Nanobody variants against the N-terminal domain-containing TrmB transcription regulator

The target was an archaeal TrmB N-terminal domain-containing protein: MRKGGAFCETYGKSIRNTVLEYLLENQALDFAVGDMAREVKISRPKAYEIIGELEKKGFVAKSRIIGKTQLYLLNKTNPRAKLLMKSFKECLRLVAEEHLDNHAHSAVQSSRAGLAYAKSI

The starting nanobody, numbered sequentially along the chain, was: QVQLVESGGGVVQPGRSLRLSCAASGFTSNVYRMGWYRQAPGKQRELVASIYIVNGYKNYADSVKGRFTISRDNSKNTMYLQMNSLKPEDTAVYYCATSVDDDDGAYAYWGQGTQVTVSS

Folding the sequences together gives this model.
């Protein structure tokens, strides 16, 4: 199982949380279950099991087929998926605030608006 | 305004090395991760390596572990991929990506890609 980011740091390392974090990190992209399993470093049977459960709950949907491979994407219109997306955003903010607090003891800093999202484009 | 400029691709023999660079500009906020993806002909794009900006966590595909190293120069907002011991199966178009989070959710900006060809 790969190292987790902010979501797993907040909610704990588990196969399901690592899969959820993968989906949350790649919200705009469809994915093949086999490729996700490789990136998350879990078995293909387990990956299909989790994606199947998420599809039944409406968190992911089938998107397109490339060759013989079915692709999936996060269902951004599902209210529970929206809640996960909001939670992911807060996880990113909280980890950034904790990281800054740990480094602030060595340097004076002005106010900030969080992680790398403090500055507008 | 937002720019991702990739460089360092080319044609090399097996066992040789290449270093890819990705210069990111116009990003002032919301970047939480940077990474390299690759896509070989007829295959799906796959993650090669990524780094989280805040805590420095690095992830690698198993096929490149021990051979490739991702690094970042914070002062220039530039990311590197050092590719050692290249194999023919590393042949692909390599894309730089910066993952951002905003009010519309998490998404990425992508570079145009740079071709890496490893052939004898």
């Amino acid at each position: 199982m790969r190292k987790g980011g902010a979501f797993c740091e907040t909610y704990g390392k588990s196969i399901r949380n690592t899969v959820l974090e993968y989906l949350l990190e790649n919200q705009a992209l469809d994915f093949a279950v086999g490729d996700m399993a490789r990136e998350v470093k879990i078995s293909r049977p387990k990956a299909y099991e989790i994606i199947g459960e998420l599809e039944k709950k409406g968190f992911v949907a089938k998107s397109r087929i490339i060759g013989k491979t079915q692709l999936y994407l996060l269902n951004k219109t599902n209210p529970r998926a929206k809640l996960l997306m909001k939670s992911f955003k807060e996880c990113l903010r909280l980890v950034a605030e904790e990281h800054l607090d740990n480094h602030a003891h060595s340097a004076v800093q002005s106010s900030r608006a969080g992680l790398a999202y403090a500055k507008s484009i | 305004q937002v720019q991702l400029v990739e460089s360092g691709g080319g044609v090399v023999q097996p066992g040789r090395s290449l270093r890819l660079s990705c210069a990111a500009s116009g990003f002032t906020s919301n970047v939480y991760r940077m990474g390299w993806y690759r896509q070989a002909p007829g295959k799906q794009r796959e993650l090669v390596a990524s780094i989280y900006i805040v805590n420095g966590y690095k992830n690698y595909a198993d096929s490149v572990k021990g051979r490739f190293t991702i690094s970042r120069d914070n002062s220039k907002n530039t990311m590197y991929l050092q590719m050692n011991s290249l194999k023919p199966e590393d042949t692909a178009v390599y894309y730089c990506a910066t993952s951002v989070d905003d009010d519309d959710g998490a998404y990425a900006y992508w570079g145009q890609g740079t071709q890496v060809t490893v052939s004898s």

All structures and binding outcomes here were predicted by computer, not measured.

The first variant combined Asn30Ile in CDR1 with Tyr57Arg in CDR2. Asn30 had rested against target Tyr117, while Tyr57 grazed target Gly4 and Glu9. Following these edits, the complex showed impaired predicted binding. No reliable pose emerged to explain the loss, and the starting design remained the reference.

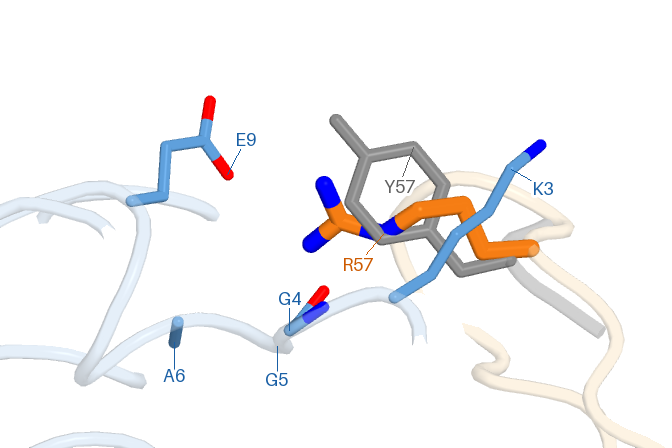
Tyr57Arg overlaid on the earlier pose near target Gly4 and Glu9, with the old side chain gray, the new one orange and target residues blue. These views use one predicted model apiece and draw its polar contacts as dashes; the text counts only contacts that most of the models share.

Ala106Asn changed a CDR3 residue that lay against target Gln27 and made a backbone hydrogen bond to it. What this edit did to modelled binding was strengthen it. Asn106 kept the packing without the hydrogen bond, so the contacts did not explain the gain. This variant became the reference.

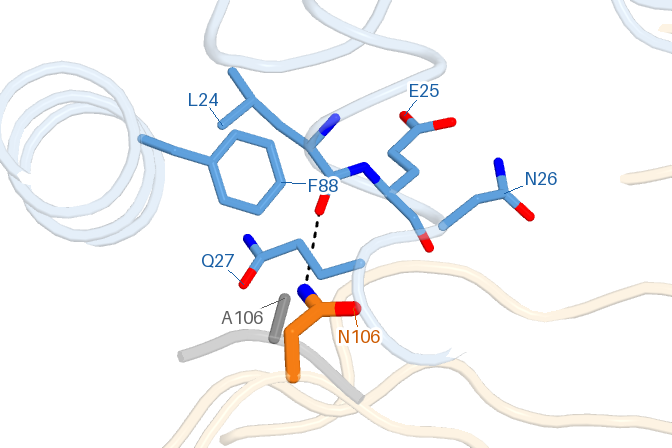
Ala106Asn beside target Glu25 and Gln27.

Thr28Leu and Ser29Gly came together in CDR1, where Thr28 had no lasting target contact and Ser29 only brushed target Ala116. This variant was one to drop, predicted to bind far worse. It could not be placed reliably. With so little direct contact at stake, a change in loop shape or flexibility may have been responsible.

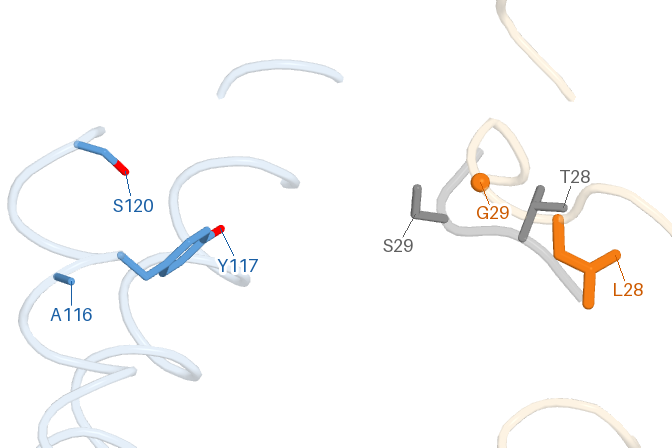
Thr28Leu and Ser29Gly near target Ala116, Tyr117 and Ser120.

Tyr57Phe was paired with Asp101Leu in CDR3. In the reference, Tyr57 leaned on target Lys3, while Asp101 sat against target Lys89 and Leu92 and formed a salt bridge with that lysine. The substitutions sharply reduced predicted affinity. No dependable pose showed how the missing hydroxyl and missing charge shared the blame.

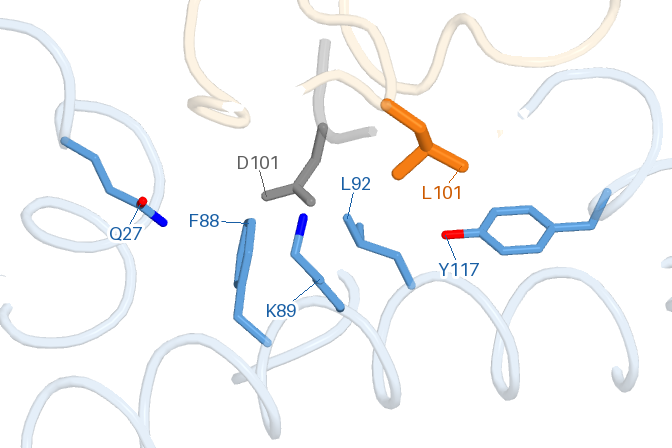
Asp101Leu overlaid on the earlier pose near target Lys89 and Leu92.

Asp101Leu was then made alone, replacing the same partner of target Lys89. Predicted affinity went down. The leucine packed against target Phe88, Lys89 and Leu92, but the salt bridge disappeared, as did a backbone hydrogen bond from binder Asp102 to Lys89. Hydrophobic contact apparently could not repay those polar losses.

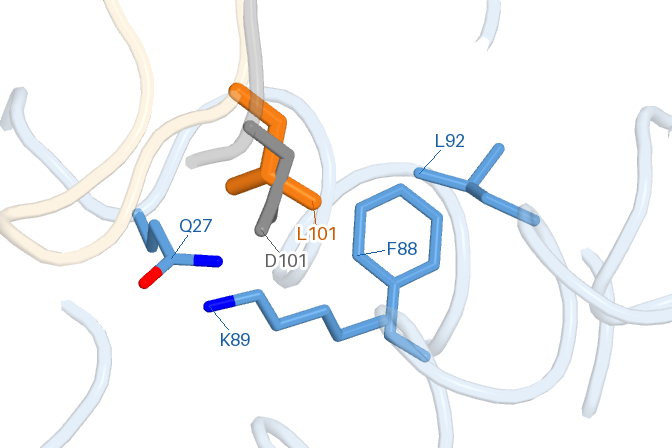
Asp101Leu beside target Phe88, Lys89 and Leu92.

The next variant carried Val54Pro in CDR2 and Tyr107Pro in CDR3. Val54 had nestled against Val95, Ala96 and His99 on a target helix, and Tyr107 had no consistent partner. In terms of predicted binding, this was a large step backward from the reference. No convincing complex formed. Proline restricts the backbone and removes its amide hydrogen, so either loop could have been distorted.

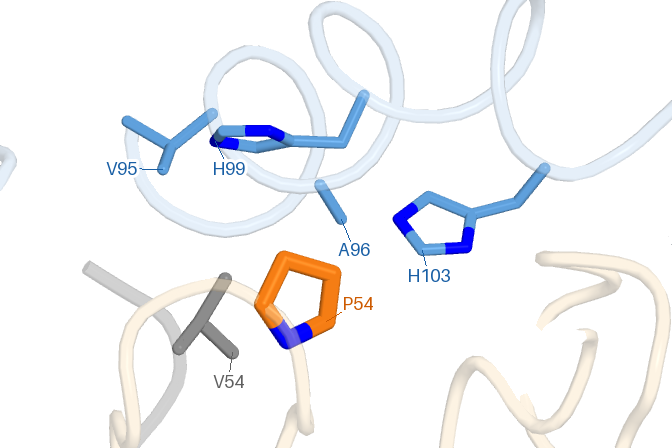
Val54Pro near target Val95, Ala96 and His99.

Met34Val and Asn106Ser changed a CDR1 residue with no steady hold on the target and the CDR3 residue lying against target Gln27. Following the two edits, the complex showed improved computed binding. Ser106 kept the packing and regained the backbone hydrogen bond to Gln27. Val34 stayed out of contact, but binder Tyr37 gained a hydrogen bond to target Glu39. Either edit might have helped, and both entered the reference.

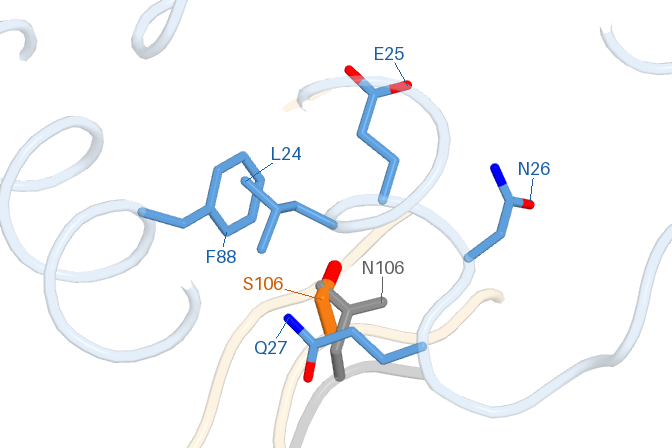
Asn106Ser beside target Glu25 and Gln27.

Tyr32Arg replaced a CDR1 ring that packed against target Glu25, Phe88 and Leu92. Its predicted effect on binding was to weaken it greatly, leaving no trustworthy pose. Although arginine could in principle pair with the glutamate, a flexible, charged side chain was probably a poor cover for the two hydrophobic residues.

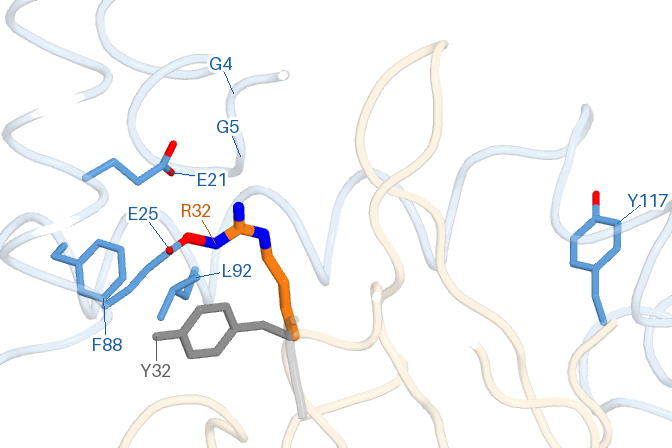
Tyr32Arg near target Glu25, Phe88 and Leu92.

Tyr57Gly with Ser106Ala removed the ring resting on target Lys3 and the hydroxyl beside target Gln27. The variant was a discard, expected to bind worse. The nanobody shifted, Gly57 hardly reached Lys3, and binder Tyr37 lost its hydrogen bond to target Glu39. Ala106 retained both packing and backbone bonding to Gln27. This pair alone could not show which edit mattered.

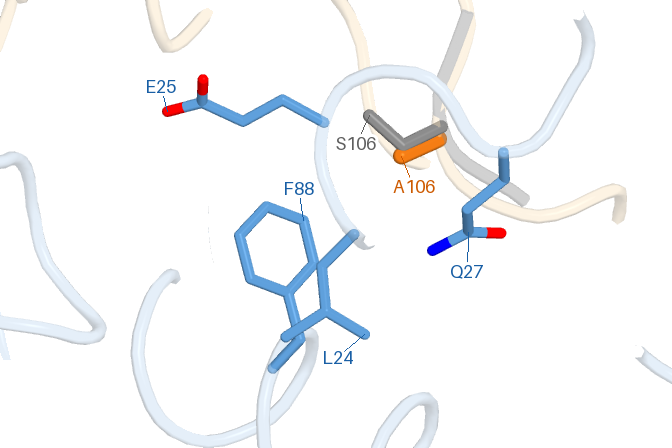
Ser106Ala near target Leu24, Glu25 and Gln27.

Ser106Ala was next made by itself, again at the contact with target Gln27. The substitution reduced modelled affinity. Ala106 still lay against Gln27, but this time without the backbone hydrogen bond. Since alanine had kept that bond in other designs and asparagine had beaten it without one, side-chain polarity seemed a likelier explanation than the bond itself.

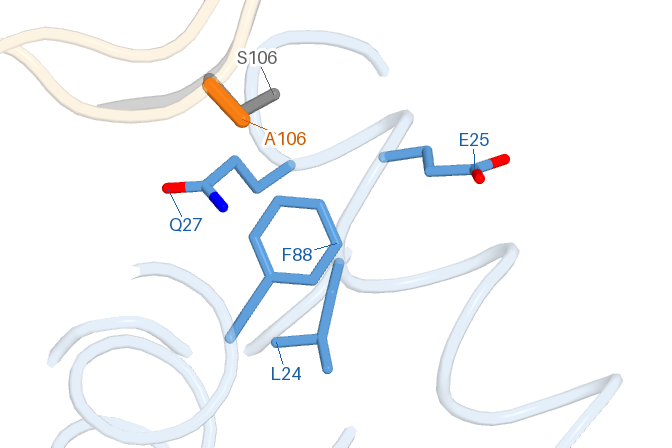
Ser106Ala beside target Gln27 and Phe88.

Another variant joined Arg33Lys to Ser106Ala. Arg33, in CDR1, had formed salt bridges with target Glu25 and Glu39 while sitting near the like charge of target Arg2. Predicted affinity fell. Lys33 stayed near Arg2 and bridged only to Glu25, while Ala106 touched target Glu25 and Gln27 and kept the backbone bond. Because Ser106Ala had been unfavorable alone, the loss could not be pinned on the lysine.

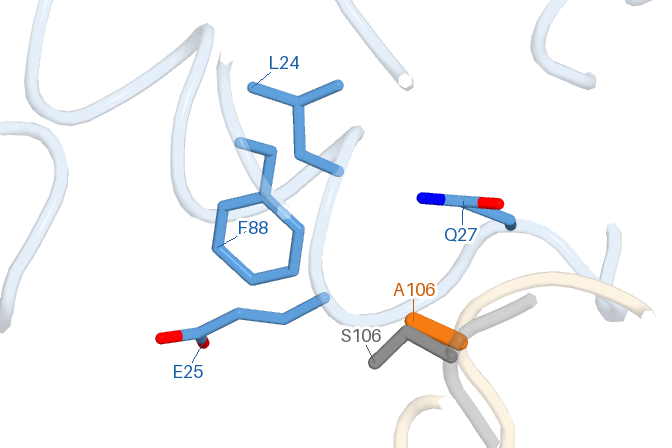
Ser106Ala with target Glu25, Gln27 and Phe88.

Tyr52Arg was combined with Ser106Tyr. Tyr52, in CDR2, had covered target Gly4, Gly5 and Glu25 and hydrogen bonded to the glutamate, while Ser106 held target Gln27. For computed binding, this was a major setback relative to the reference, and no pose could be trusted. Losing a flat ring over the glycines or crowding position 106 could each have contributed.

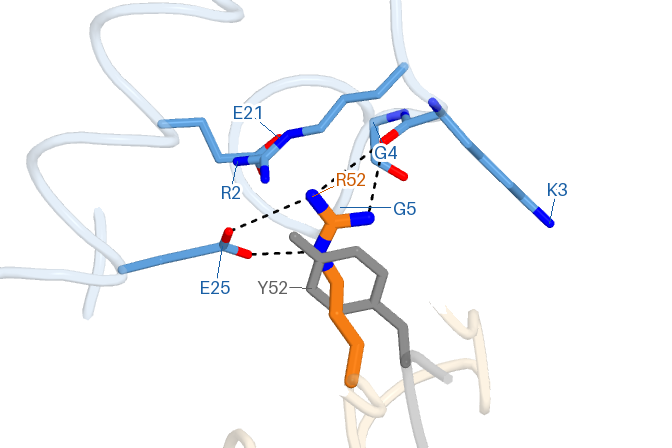
Tyr52Arg near target Gly4, Gly5 and Glu25.

Tyr57Gly alone took away the side chain lying on target Lys3. Following this edit, the complex showed essentially unchanged predicted binding, and the reference was retained. Gly57 had no persistent contact, while binder Tyr52 gained a hydrogen bond to target Arg2. The ring at 57 thus seemed dispensable, which pointed toward Ser106Ala as the liability in their earlier pairing.

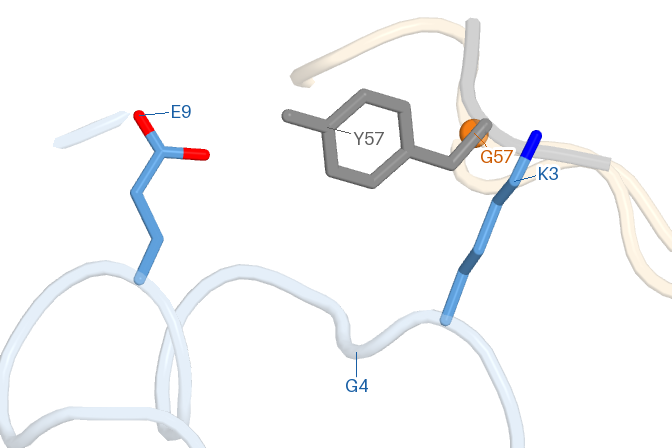
Tyr57Gly near target Lys3, Gly4 and Glu9.

Arg33Thr and Ser106Thr replaced the partner of target Glu25 and Glu39 and the partner of target Gln27. What they did to modelled binding was weaken it severely. The binder found no reliable placement. Threonine at 33 could not form salt bridges, a plausible cause, although the added branch at 106 was not tested separately.

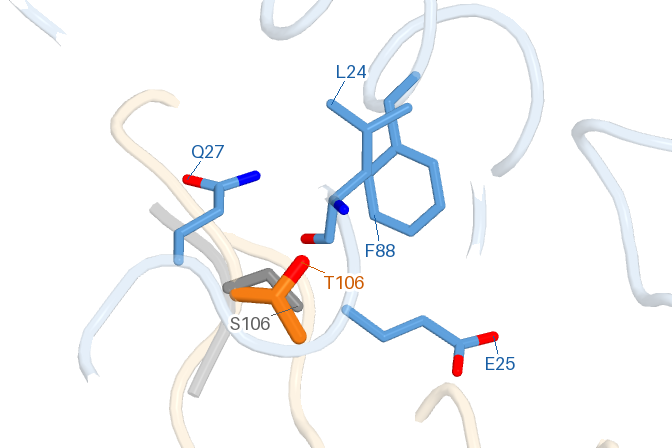
Ser106Thr overlaid on the earlier pose near target Glu25 and Gln27.

Thr28Asn and Tyr107Leu altered two peripheral residues. In this reference, Thr28 skimmed target Ser120 and Ile121, and Tyr107 just reached target Ala28. The variant was dropped, with far worse predicted binding and no well-defined pose. Such light contacts did not account for so large a loss.

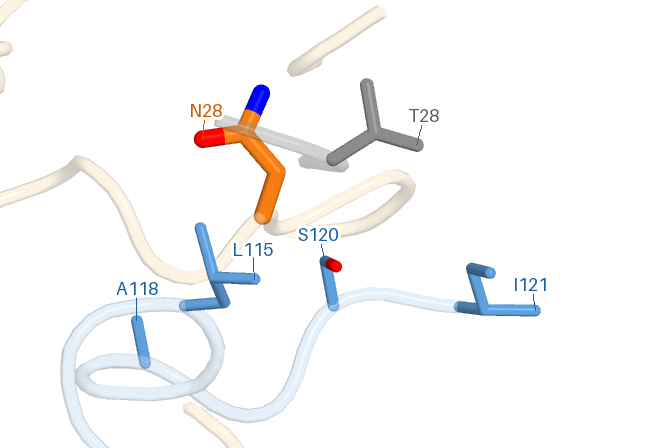
Thr28Asn overlaid on the earlier pose near target Ser120 and Ile121.

Arg33Lys was also paired with Tyr107Arg, changing the residue that bridged target Glu25 and Glu39 and the one that grazed target Ala28. In terms of predicted binding, this was an improvement over the reference, and both edits were kept. The pose shifted and binder Tyr52 gained a hydrogen bond to target Arg2. Lys33 remained near Arg2 and bridged only to Glu25, while Arg107 still scarcely met Ala28. The new seating may have helped, but neither edit could be credited alone.

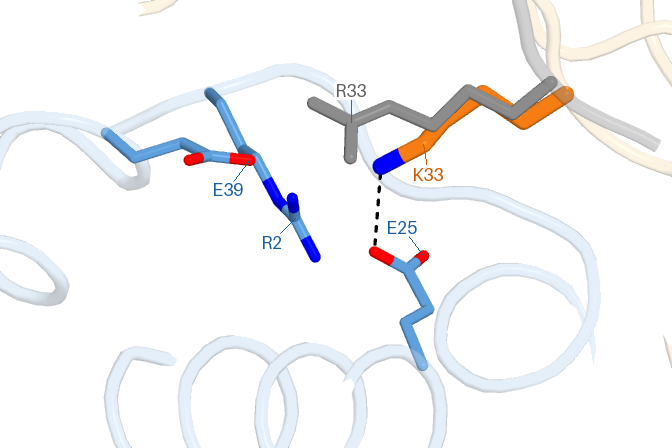
Arg33Lys near target Arg2, Glu25 and Glu39.

That variant was the best overall, differing from the start by Arg33Lys, Met34Val, Ala106Ser and Tyr107Arg. It was predicted to bind far better than the start, with moderate confidence in the modelled interface. Its sequence was: QVQLVESGGGVVQPGRSLRLSCAASGFTSNVYKVGWYRQAPGKQRELVASIYIVNGYKNYADSVKGRFTISRDNSKNTMYLQMNSLKPEDTAVYYCATSVDDDDGSRAYWGQGTQVTVSS

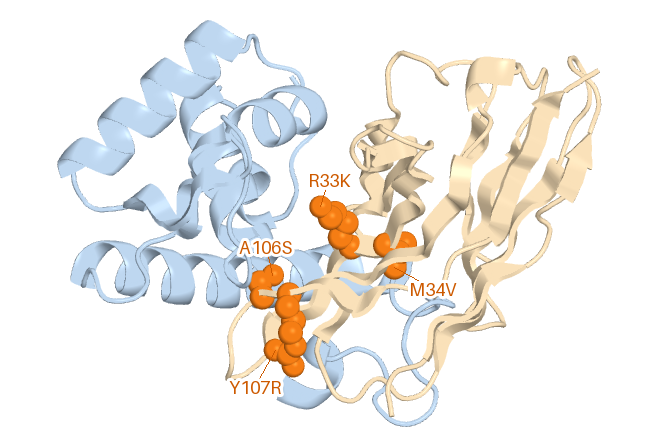
The final complex, with the target pale blue, the binder pale orange and side chains that differ from the start as orange spheres.

Taken together, the predictions favored a binder built around target Glu25 and the nearby hydrophobic helix surface. That meant an aromatic ring at binder position 32 against target Phe88 and Leu92, and an acidic residue at binder position 101 for target Lys89. At binder position 106, beside target Gln27, compact polar serine or asparagine did better than alanine. Single edits supported each of these preferences.

Paired edits and contacts suggested, less firmly, keeping a positive charge at binder position 33 and a hydrogen-bonding tyrosine at 52, both facing target Glu25, plus a small hydrophobic residue at 54 against target Val95 and Ala96. The framework also took part, with binder Tyr37 and Leu47 meeting target Glu39 and binder Tyr60 and Asp62 meeting target Lys41, though none was varied. Binder position 57 tolerated losing its side chain.

The predictions argued against arginine at binder position 32 and leucine at 101, and against the proline pair at 54 and 107. They also gave reason for caution at the binder's edges, since both variants that altered Thr28 fared far worse despite editing residues that hardly met the target.